# Fitting a nanobody to the ribosomal silencing factor RsfS

A tryptophan on a β-strand is the landmark of this site, with an acidic patch, a polar loop and a partly hydrophobic helical surface nearby. The target is the ribosomal silencing factor RsfS from Verrucomicrobiota, and the binder is a nanobody. Every structure and outcome here is predicted, and none rests on a binding measurement.

Target sequence: MKKPSGLALAKLCREISLDKKALNPVIIDLRNIASMTDYFVIVSAQSEPQLKAIANALEKTLKDDHGVRPIATDGFPASQWIVVDYGDVLVHIFHETKRKMYALEELWGDAPVIA

Starting nanobody: QVQLVESGGGLVQAGGSLRLSCAASGFTASLYIMWWYRQAPGKEREWVAAILNLRGRTWYADSVKGRFTISRDNAKNTVYLQMNSLKPEDTAVYYCNVLFSDDRGELYQYWGQGTQVTVSA

Co-folded model of the target and the binder:
């Protein structure tokens, strides 16, 4: 029995976020650029309650349906940026008005992006 | 007012070492990512190393893996880049950048002005 990891986990995180109406999801493939993290998932939310709802849906759905728990989470109670760390996948949830997604993607500039 | 100041650059012979510092002032942050970038003359800016304060996660570009180490000193609000086994190809202006959330939940991004590293053959 294998829990989802890597790209499969990154895609699940994107789909769960989209189910909660997240905006502009991207997956950044770091495997060929960096040595310690395989994927970032970056999404936007339109409100602080939605940021929290996305984070809670990730934790609940991945735990209940796939047996996957985060290693760490931060960004509470500050609600403009939440990070959920699953090990080889890091999920970044940004408020859309404060989103620095270009900067984050540009900082790993030549990493492949999976929309 | 937030400021990032890089230091520690200079001229070094190939095989040598330098330690860069990025000193941050004017912020206290519960969550941040800091990056080192470099840009050689006539080349695109490229990512070098990053550190997230959540669990101290670090990332390195393949071109520097095993030679460079990013670390932090929270008491000094300073991030370091230890550069060992330097090569002429490492010659560049090195910049730090921070993305952070303050204690009110506001999100900010700042760049430093850069520090020159020159590695002679």
């Amino acid at each position: 029995m294998k829990k989802p990891s890597g790209l499969a986990l990154a895609k699940l995180c994107r789909e769960i976020s989209l189910d909660k109406k997240a905006l502009n999801p991207v997956i950044i493939d770091l495997r060929n650029i960096a040595s310690m993290t395989d994927y970032f998932v970056i999404v936007s939310a339109q409100s602080e309650p939605q940021l929290k709802a996305i984070a809670n849906a990730l934790e609940k759905t991945l735990k209940d349906d796939h047996g996957v728990r985060p290693i760490a989470t931060d960004g509470f109670p500050a609600s403009q940026w939440i990070v959920v760390d699953y090990g080889d996948v890091l999920v970044h949830i940004f408020h859309e008005t404060k989103r620095k997604m270009y900067a984050l993607e540009e900082l790993w500039g030549d990493a492949p992006v999976i929309a | 007012q937030v400021q990032l100041v890089e230091s520690g650059g200079g001229l070094v012979q190939a095989g040598g070492s330098l330690r860069l510092s990025c000193a941050a002032s004017g912020f206290t942050a519960s969550l941040y990512i800091m990056w080192w970038y470099r840009q050689a003359p006539g080349k695109e800016r490229e990512w070098v190393a990053a550190i997230l304060n959540l669990r101290g996660r670090t990332w390195y570009a393949d071109s520097v893996k095993g030679r460079f180490t990013i670390s932090r000193d929270n008491a000094k609000n300073t991030v370091y880049l230890q550069m060992n086994s330097l090569k002429p190809e490492d010659t560049a202006v090195y910049y730090c950048n921070v993305l952070f959330s303050d204690d009110r939940g506001e999100l900010y991004q700042y760049w430093g002005q850069g520090t020159q590293v020159t590695v002679s053959a």

Numbering is sequential along each chain and follows no antibody scheme. All edits are in the binder, and each variant is compared with the current lead, initially the starting nanobody.

## Around the target's Trp81 and Asp74

What does Y32Q/S101T do to the starting design? The variant is superior by the score and becomes the current lead. In CDR1, Gln32 only grazes target Trp81, as tyrosine did. In CDR3, Thr101 packs against that ring, which serine hardly reached. Threonine's extra methyl group plausibly helps, although the edits are not tested apart.

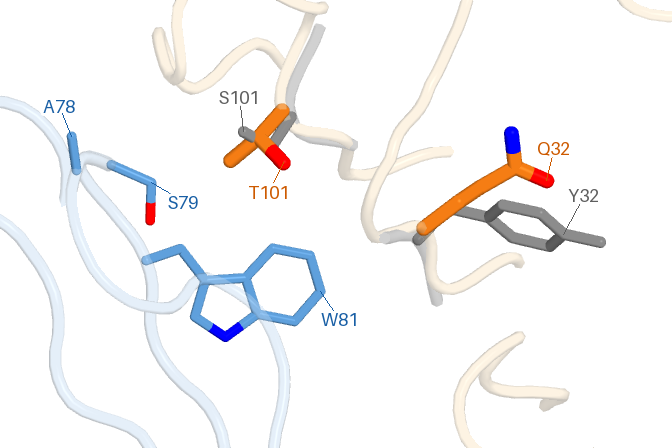
S101T and Y32Q near target Ala78, Ser79 and Trp81, with old side chains in gray, new ones in orange and target residues in blue. The close-ups each come from a single predicted structure, whose polar contacts are dashed; some don't hold up in repeat predictions, and the text doesn't count them.

How does S30H/W59V compare? It is far less likely to bind, by the model. Binder His30 gains a hydrogen bond to target Asp74, which serine only brushed. In CDR2, however, Trp59 lay against target Met36, Phe40 and Leu90, whereas valine meets target Ile33 and Trp108 instead. Losing a broad aromatic surface probably outweighs the new bond.

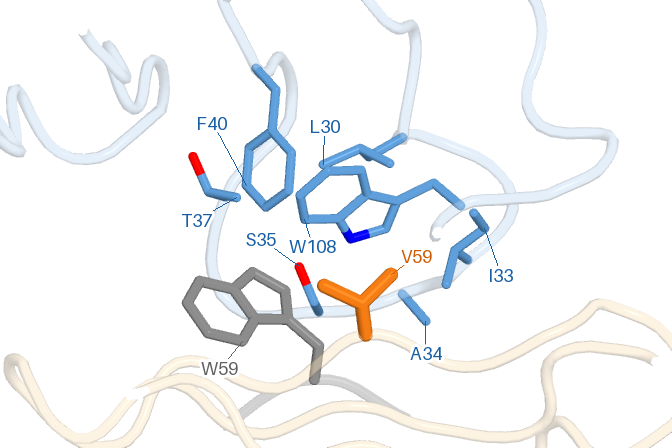
W59V beside target Ile33, Phe40 and Trp108.

What follows from L31I/G105I? The pair is computed to be strongly unfavorable, and no reliable pose emerges. In the current lead, binder Leu31 rests on target Asp74, Trp81 and Val83, while Gly105 in CDR3 makes a backbone hydrogen bond with target Gln80. Isoleucine branches close to the backbone and could disturb either arrangement, but without a pose the cause stays open.

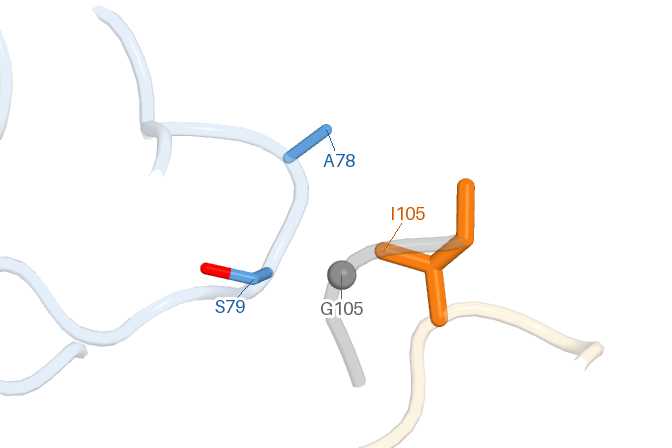
G105I near target Ala78 and Ser79.

Where does L31G/L54I rank? It is inferior by the score. Binder Gly31 has no side chain to lay across target Asp74, Trp81 and Val83. In CDR2, Ile54 keeps target Ala72 and Thr73 but gives up Asp74 and Val83. Both edits uncover the same patch of strand, a likely source of the penalty.

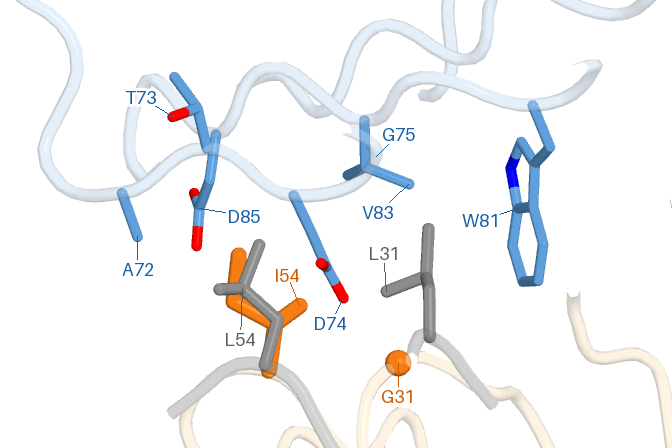
L54I and L31G over target Asp74, Trp81 and Val83.

What is the effect of S30R/Y108L/Q109L? The model makes this variant more likely to bind, and all three edits are carried forward. Binder Arg30 reaches farther than serine, forming a salt bridge with target Asp74 and a hydrogen bond to the backbone of target Phe76. In CDR3, Leu108 remains peripheral, while Leu109 presents a nonpolar side chain to target Tyr102, where glutamine packed before. The gain cannot be assigned to any one edit.

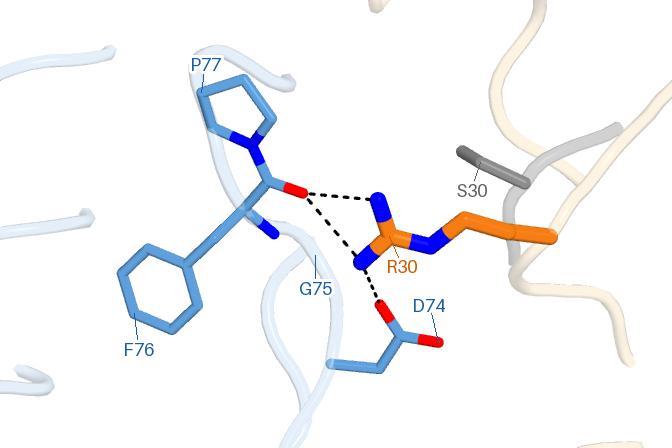
S30R beside target Asp74 and Phe76.

## CDR2 and the edges of the site

How does R57I fare? This CDR2 edit is computed to be favorable and joins the current lead. Arginine touched target Met36, paired with Asp85 and bonded to the backbone of Gly87. Isoleucine instead packs against target Thr37 and Leu90, and binder Tyr37 gains a hydrogen bond to target Glu106. A compact hydrophobic group seems to suit this spot, perhaps because neighboring binder Arg55 can serve the acidic residue.

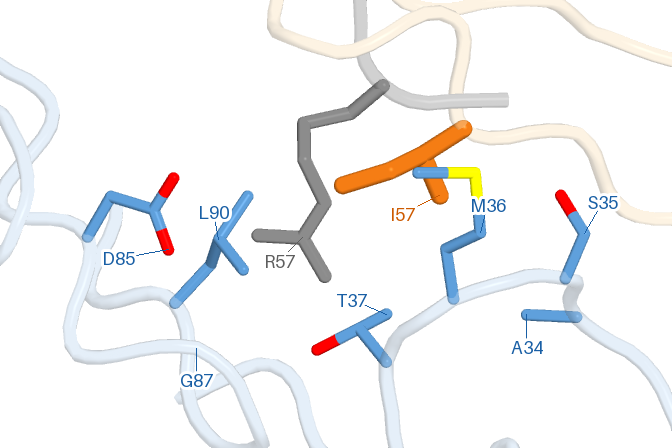
R57I among target Thr37, Asp85, Gly87 and Leu90.

What happens with W59V/L109V? By the score, the variant is inferior. Binder Val59 retains target Ile33, Ala34 and Trp108, but loses tryptophan's contact with Phe40 and its hydrogen bond to the backbone of target Leu107. Binder Val109 still meets target Tyr102. Both variants containing W59V fall behind, which suggests that the large ring matters, though neither isolates it.

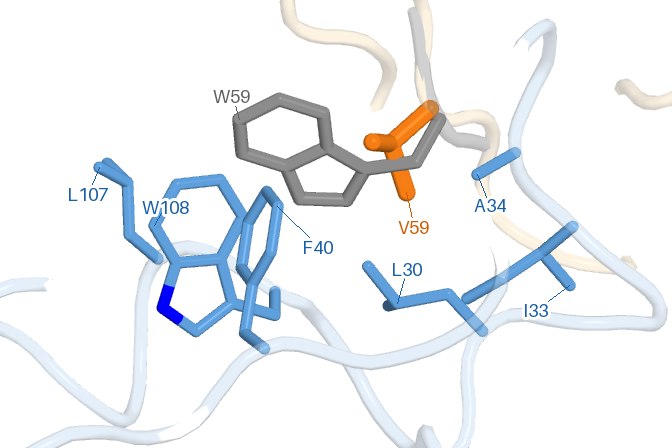
W59V facing target Phe40, Leu107 and Trp108.

How does the model judge I57S/T58Y/F100Y? It finds the variant less likely to bind. Binder Ser57 is too small to keep isoleucine's packing on target Thr37 and Leu90. Binder Thr58 bonded to target Ser35 through both backbone and side chain, and tyrosine preserves only part of that network. In CDR3, position 100 skims target Trp81 either way, so the CDR2 losses are the likelier explanation.

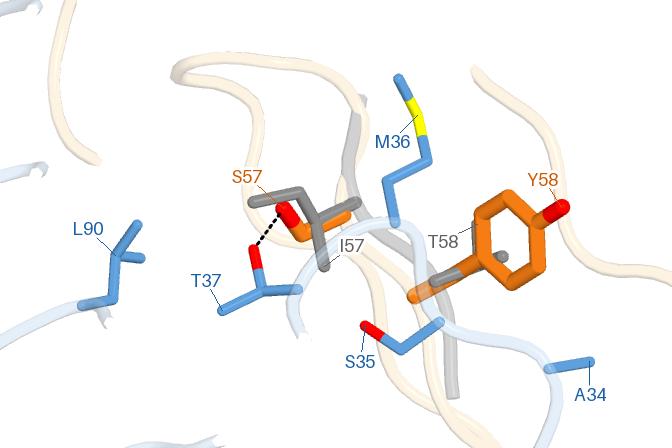
T58Y and I57S near target Ser35, Thr37 and Leu90.

What does R30K change? The score is essentially level, and the current lead keeps arginine. Binder Lys30 has no stable target contact, so the salt bridge to target Asp74 disappears at no evident cost. That bridge therefore looks dispensable, and it may not explain the gain when Arg30 arrived.

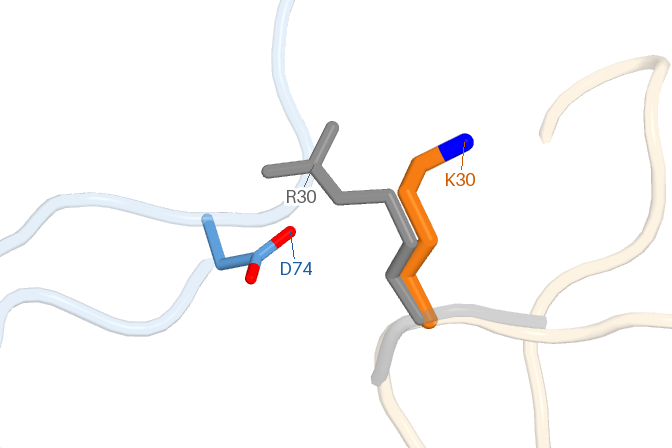
R30K beside target Asp74.

What comes of L54F/R104T? The pair is computed to be neutral and is not adopted. Binder Phe54 keeps leucine's contacts with target Val83 and Asp85 and spreads onto Ala72, Thr73 and Asp74. In CDR3, Thr104 drops arginine's faint contact with target Ala78. The strand surface apparently has room for a ring, but wider coverage brings no net benefit here.

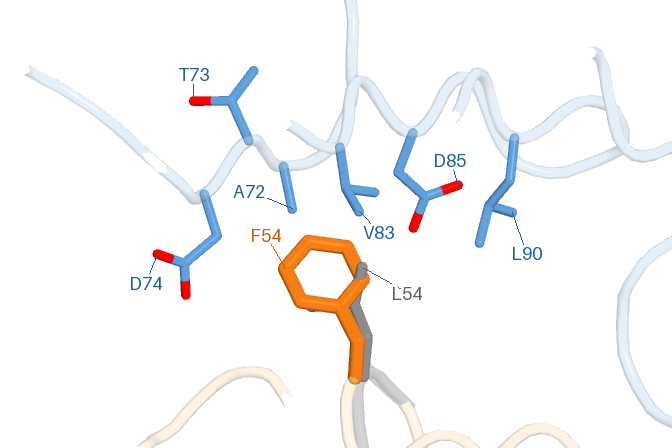
L54F over target Ala72, Thr73, Asp74, Val83 and Asp85.

## CDR3 between the target's strands and helices

How does F100I/L109I perform? It is inferior to the current lead by the score. Binder Ile100 loses phenylalanine's slight touch on target Trp81, and Ile109 packs on target Tyr102 as leucine did. Nearby, binder Leu99 leaves target Tyr102 and Thr101 leaves target Trp81. The direct changes explain little, so the branched side chains may act by shifting CDR3.

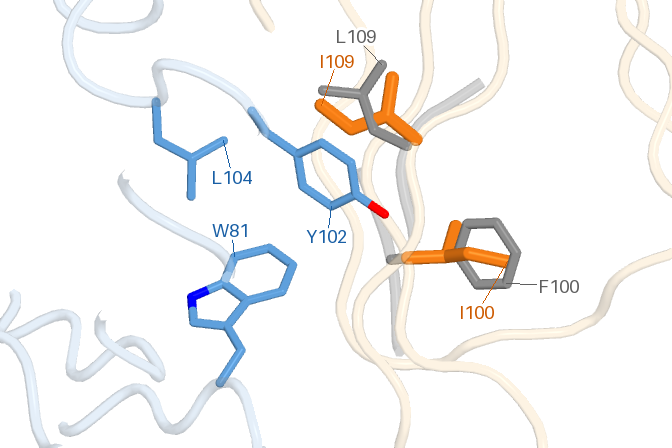
L109I and F100I near target Trp81 and Tyr102.

What does L107N do? This edit is computed to be highly unfavorable. Binder Leu107 nestles against target Trp81, Phe94 and Lys98, with its backbone bonded to Gln80, Lys98 and Tyr102. Asparagine touches target Gln80 and Trp81, loses Phe94 and Lys98, and keeps only the bond to Tyr102. Although similar in size, a polar amide is probably a poor match for this greasy niche.

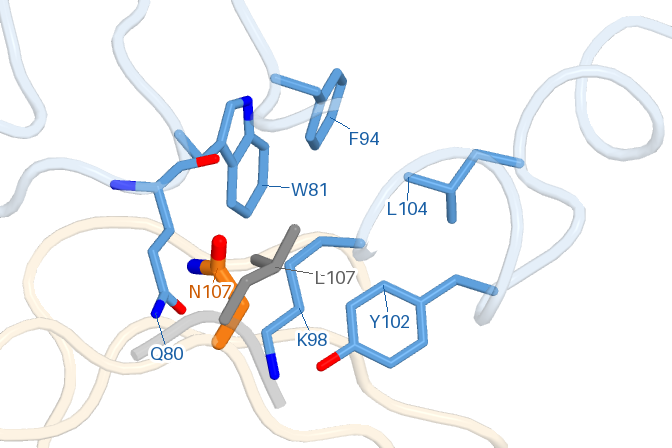
L107N among target Gln80, Trp81, Phe94, Lys98 and Tyr102.

Where does I33L/L99F land? By the model, it is less likely to bind. In CDR1, Ile33 packed on target Trp81, which leucine barely reaches. In CDR3, Phe99 keeps target Trp81 and Leu104 but exchanges Tyr102 for Phe94. Either looser packing or the bulkier ring could be responsible.

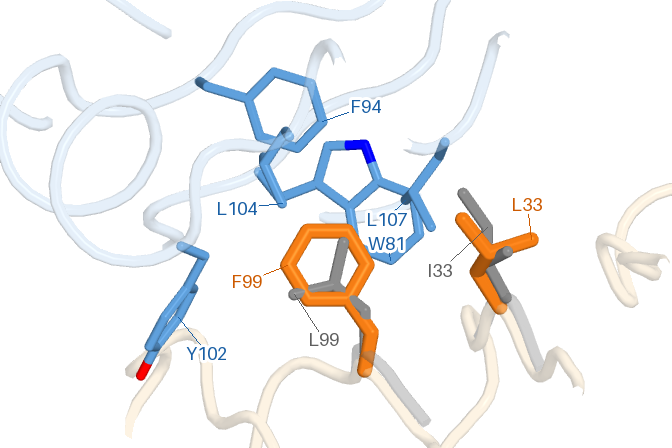
L99F and I33L near target Trp81, Phe94, Tyr102 and Leu104.

What is the result of T58I/L107F/L108V? The variant is far inferior by the score. Binder Phe107 retains leucine's packing partners but none of its backbone hydrogen bonds, suggesting that the ring displaces the loop. Binder Ile58 lacks threonine's hydroxyl and keeps only the backbone-to-backbone link with target Ser35, while Val108 loses a marginal contact with target Tyr102. With bonds lost in both CDR2 and CDR3, the blame may be shared.

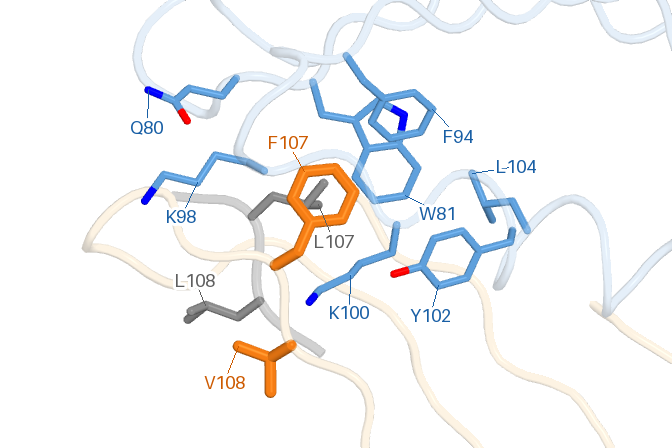
L107F and L108V near target Gln80, Phe94, Lys98 and Tyr102.

How does E106Q/L108T measure up? It is about as likely to bind, by the model, and the current lead stands. Binder Gln106 trades glutamate's salt bridge with target Lys98 for a hydrogen bond to target Gln80, and Thr108 stays peripheral. Binder Thr101 and Gly105 also lose their contacts with target Trp81 and Gln80, so neither contact appears essential.

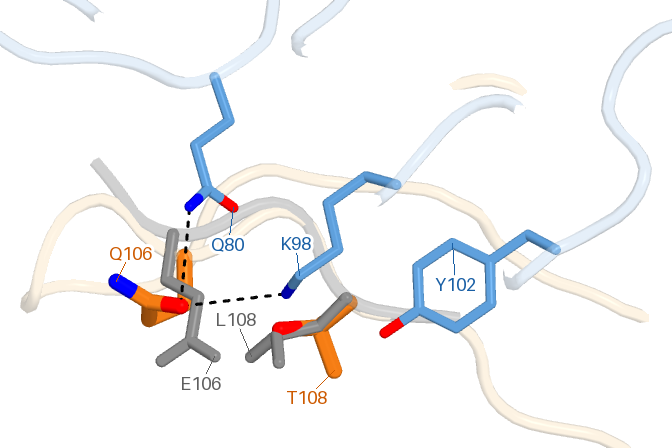
E106Q and L108T near target Gln80, Lys98 and Tyr102.

## The loops on either side of the target's Trp81

What does R55A/G56A/E106Q produce? The combination is computed to be very unfavorable and yields no dependable pose. In the current lead, binder Arg55 pairs with target Asp85 and bonds to the backbones of target Met36 and Gly87, which alanine's methyl group cannot do. Binder Gly56, just touching target Ser35, may allow a turn that alanine strains. Because E106Q was tolerated earlier, suspicion falls on the CDR2 pair.

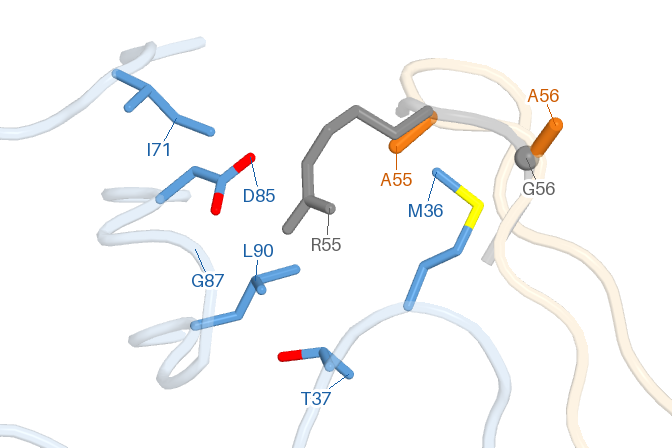
R55A and G56A, laid onto the earlier design's pose, near target Met36, Asp85 and Gly87.

How does I33V/L99F/L109I turn out? The score rates it inferior. Binder Val33 still packs on target Trp81, and Ile109 on target Tyr102. Binder Phe99 again loses target Tyr102, this time gaining target Phe94 and Leu107. L99F and L109I each appeared in an earlier inferior variant, so either may contribute.

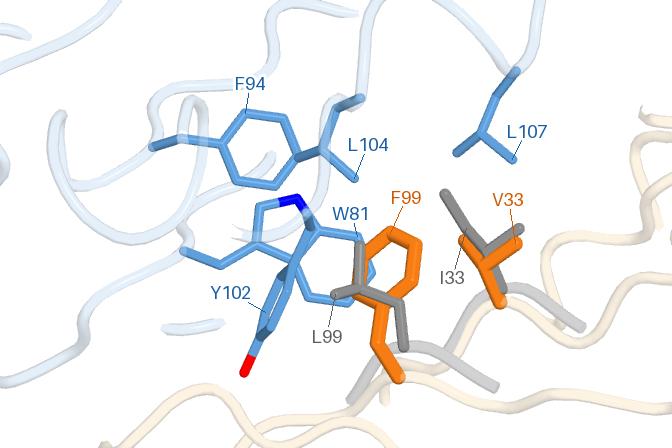
L99F and I33V near target Trp81, Phe94, Tyr102 and Leu107.

## What RsfS asks of a binder

The best design carries S30R/Y32Q/R57I/S101T/Y108L/Q109L. It is far superior to the start by the score, and its interface is predicted with confidence.

Final nanobody: QVQLVESGGGLVQAGGSLRLSCAASGFTARLQIMWWYRQAPGKEREWVAAILNLRGITWYADSVKGRFTISRDNAKNTVYLQMNSLKPEDTAVYYCNVLFTDDRGELLLYWGQGTQVTVSA

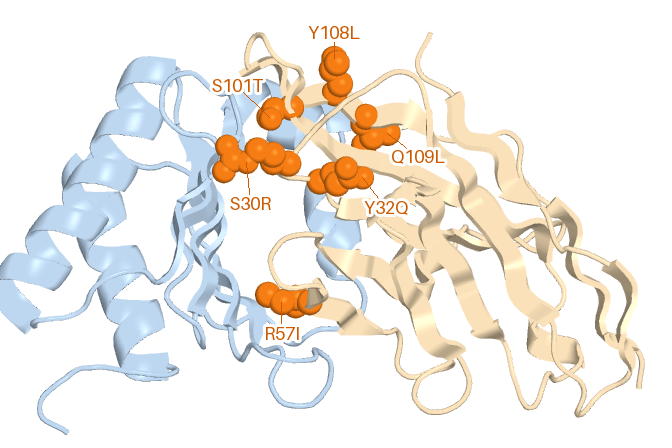
The final complex, with the target in pale blue, the binder in pale orange and side chains that differ from the start as orange spheres.

The predictions favor aliphatic side chains around target Trp81, supplied by binder Leu31, Ile33, Leu99 and Leu107. The evidence is clearest for binder Leu107, which combines nonpolar packing with backbone hydrogen bonds. Binder Leu109 covers target Tyr102.

In CDR2, they favor a compact hydrophobe at 57 against target Thr37 and Leu90. Combined edits also support the large Trp59 ring at target Phe40, the Thr58 hydroxyl at target Ser35, and Arg55, followed by Gly56, at target Asp85. Binder positions 30, 54, 104, 106 and 108 accept some substitutions, and the salt bridges to target Asp74 and Lys98 appear optional.

The predictions argue against a polar amide at binder position 107. Less directly, they discourage phenylalanine at 99 or 107, small side chains at 31, 55, 57 or 59, and β-branched ones at 31, 105 or 109.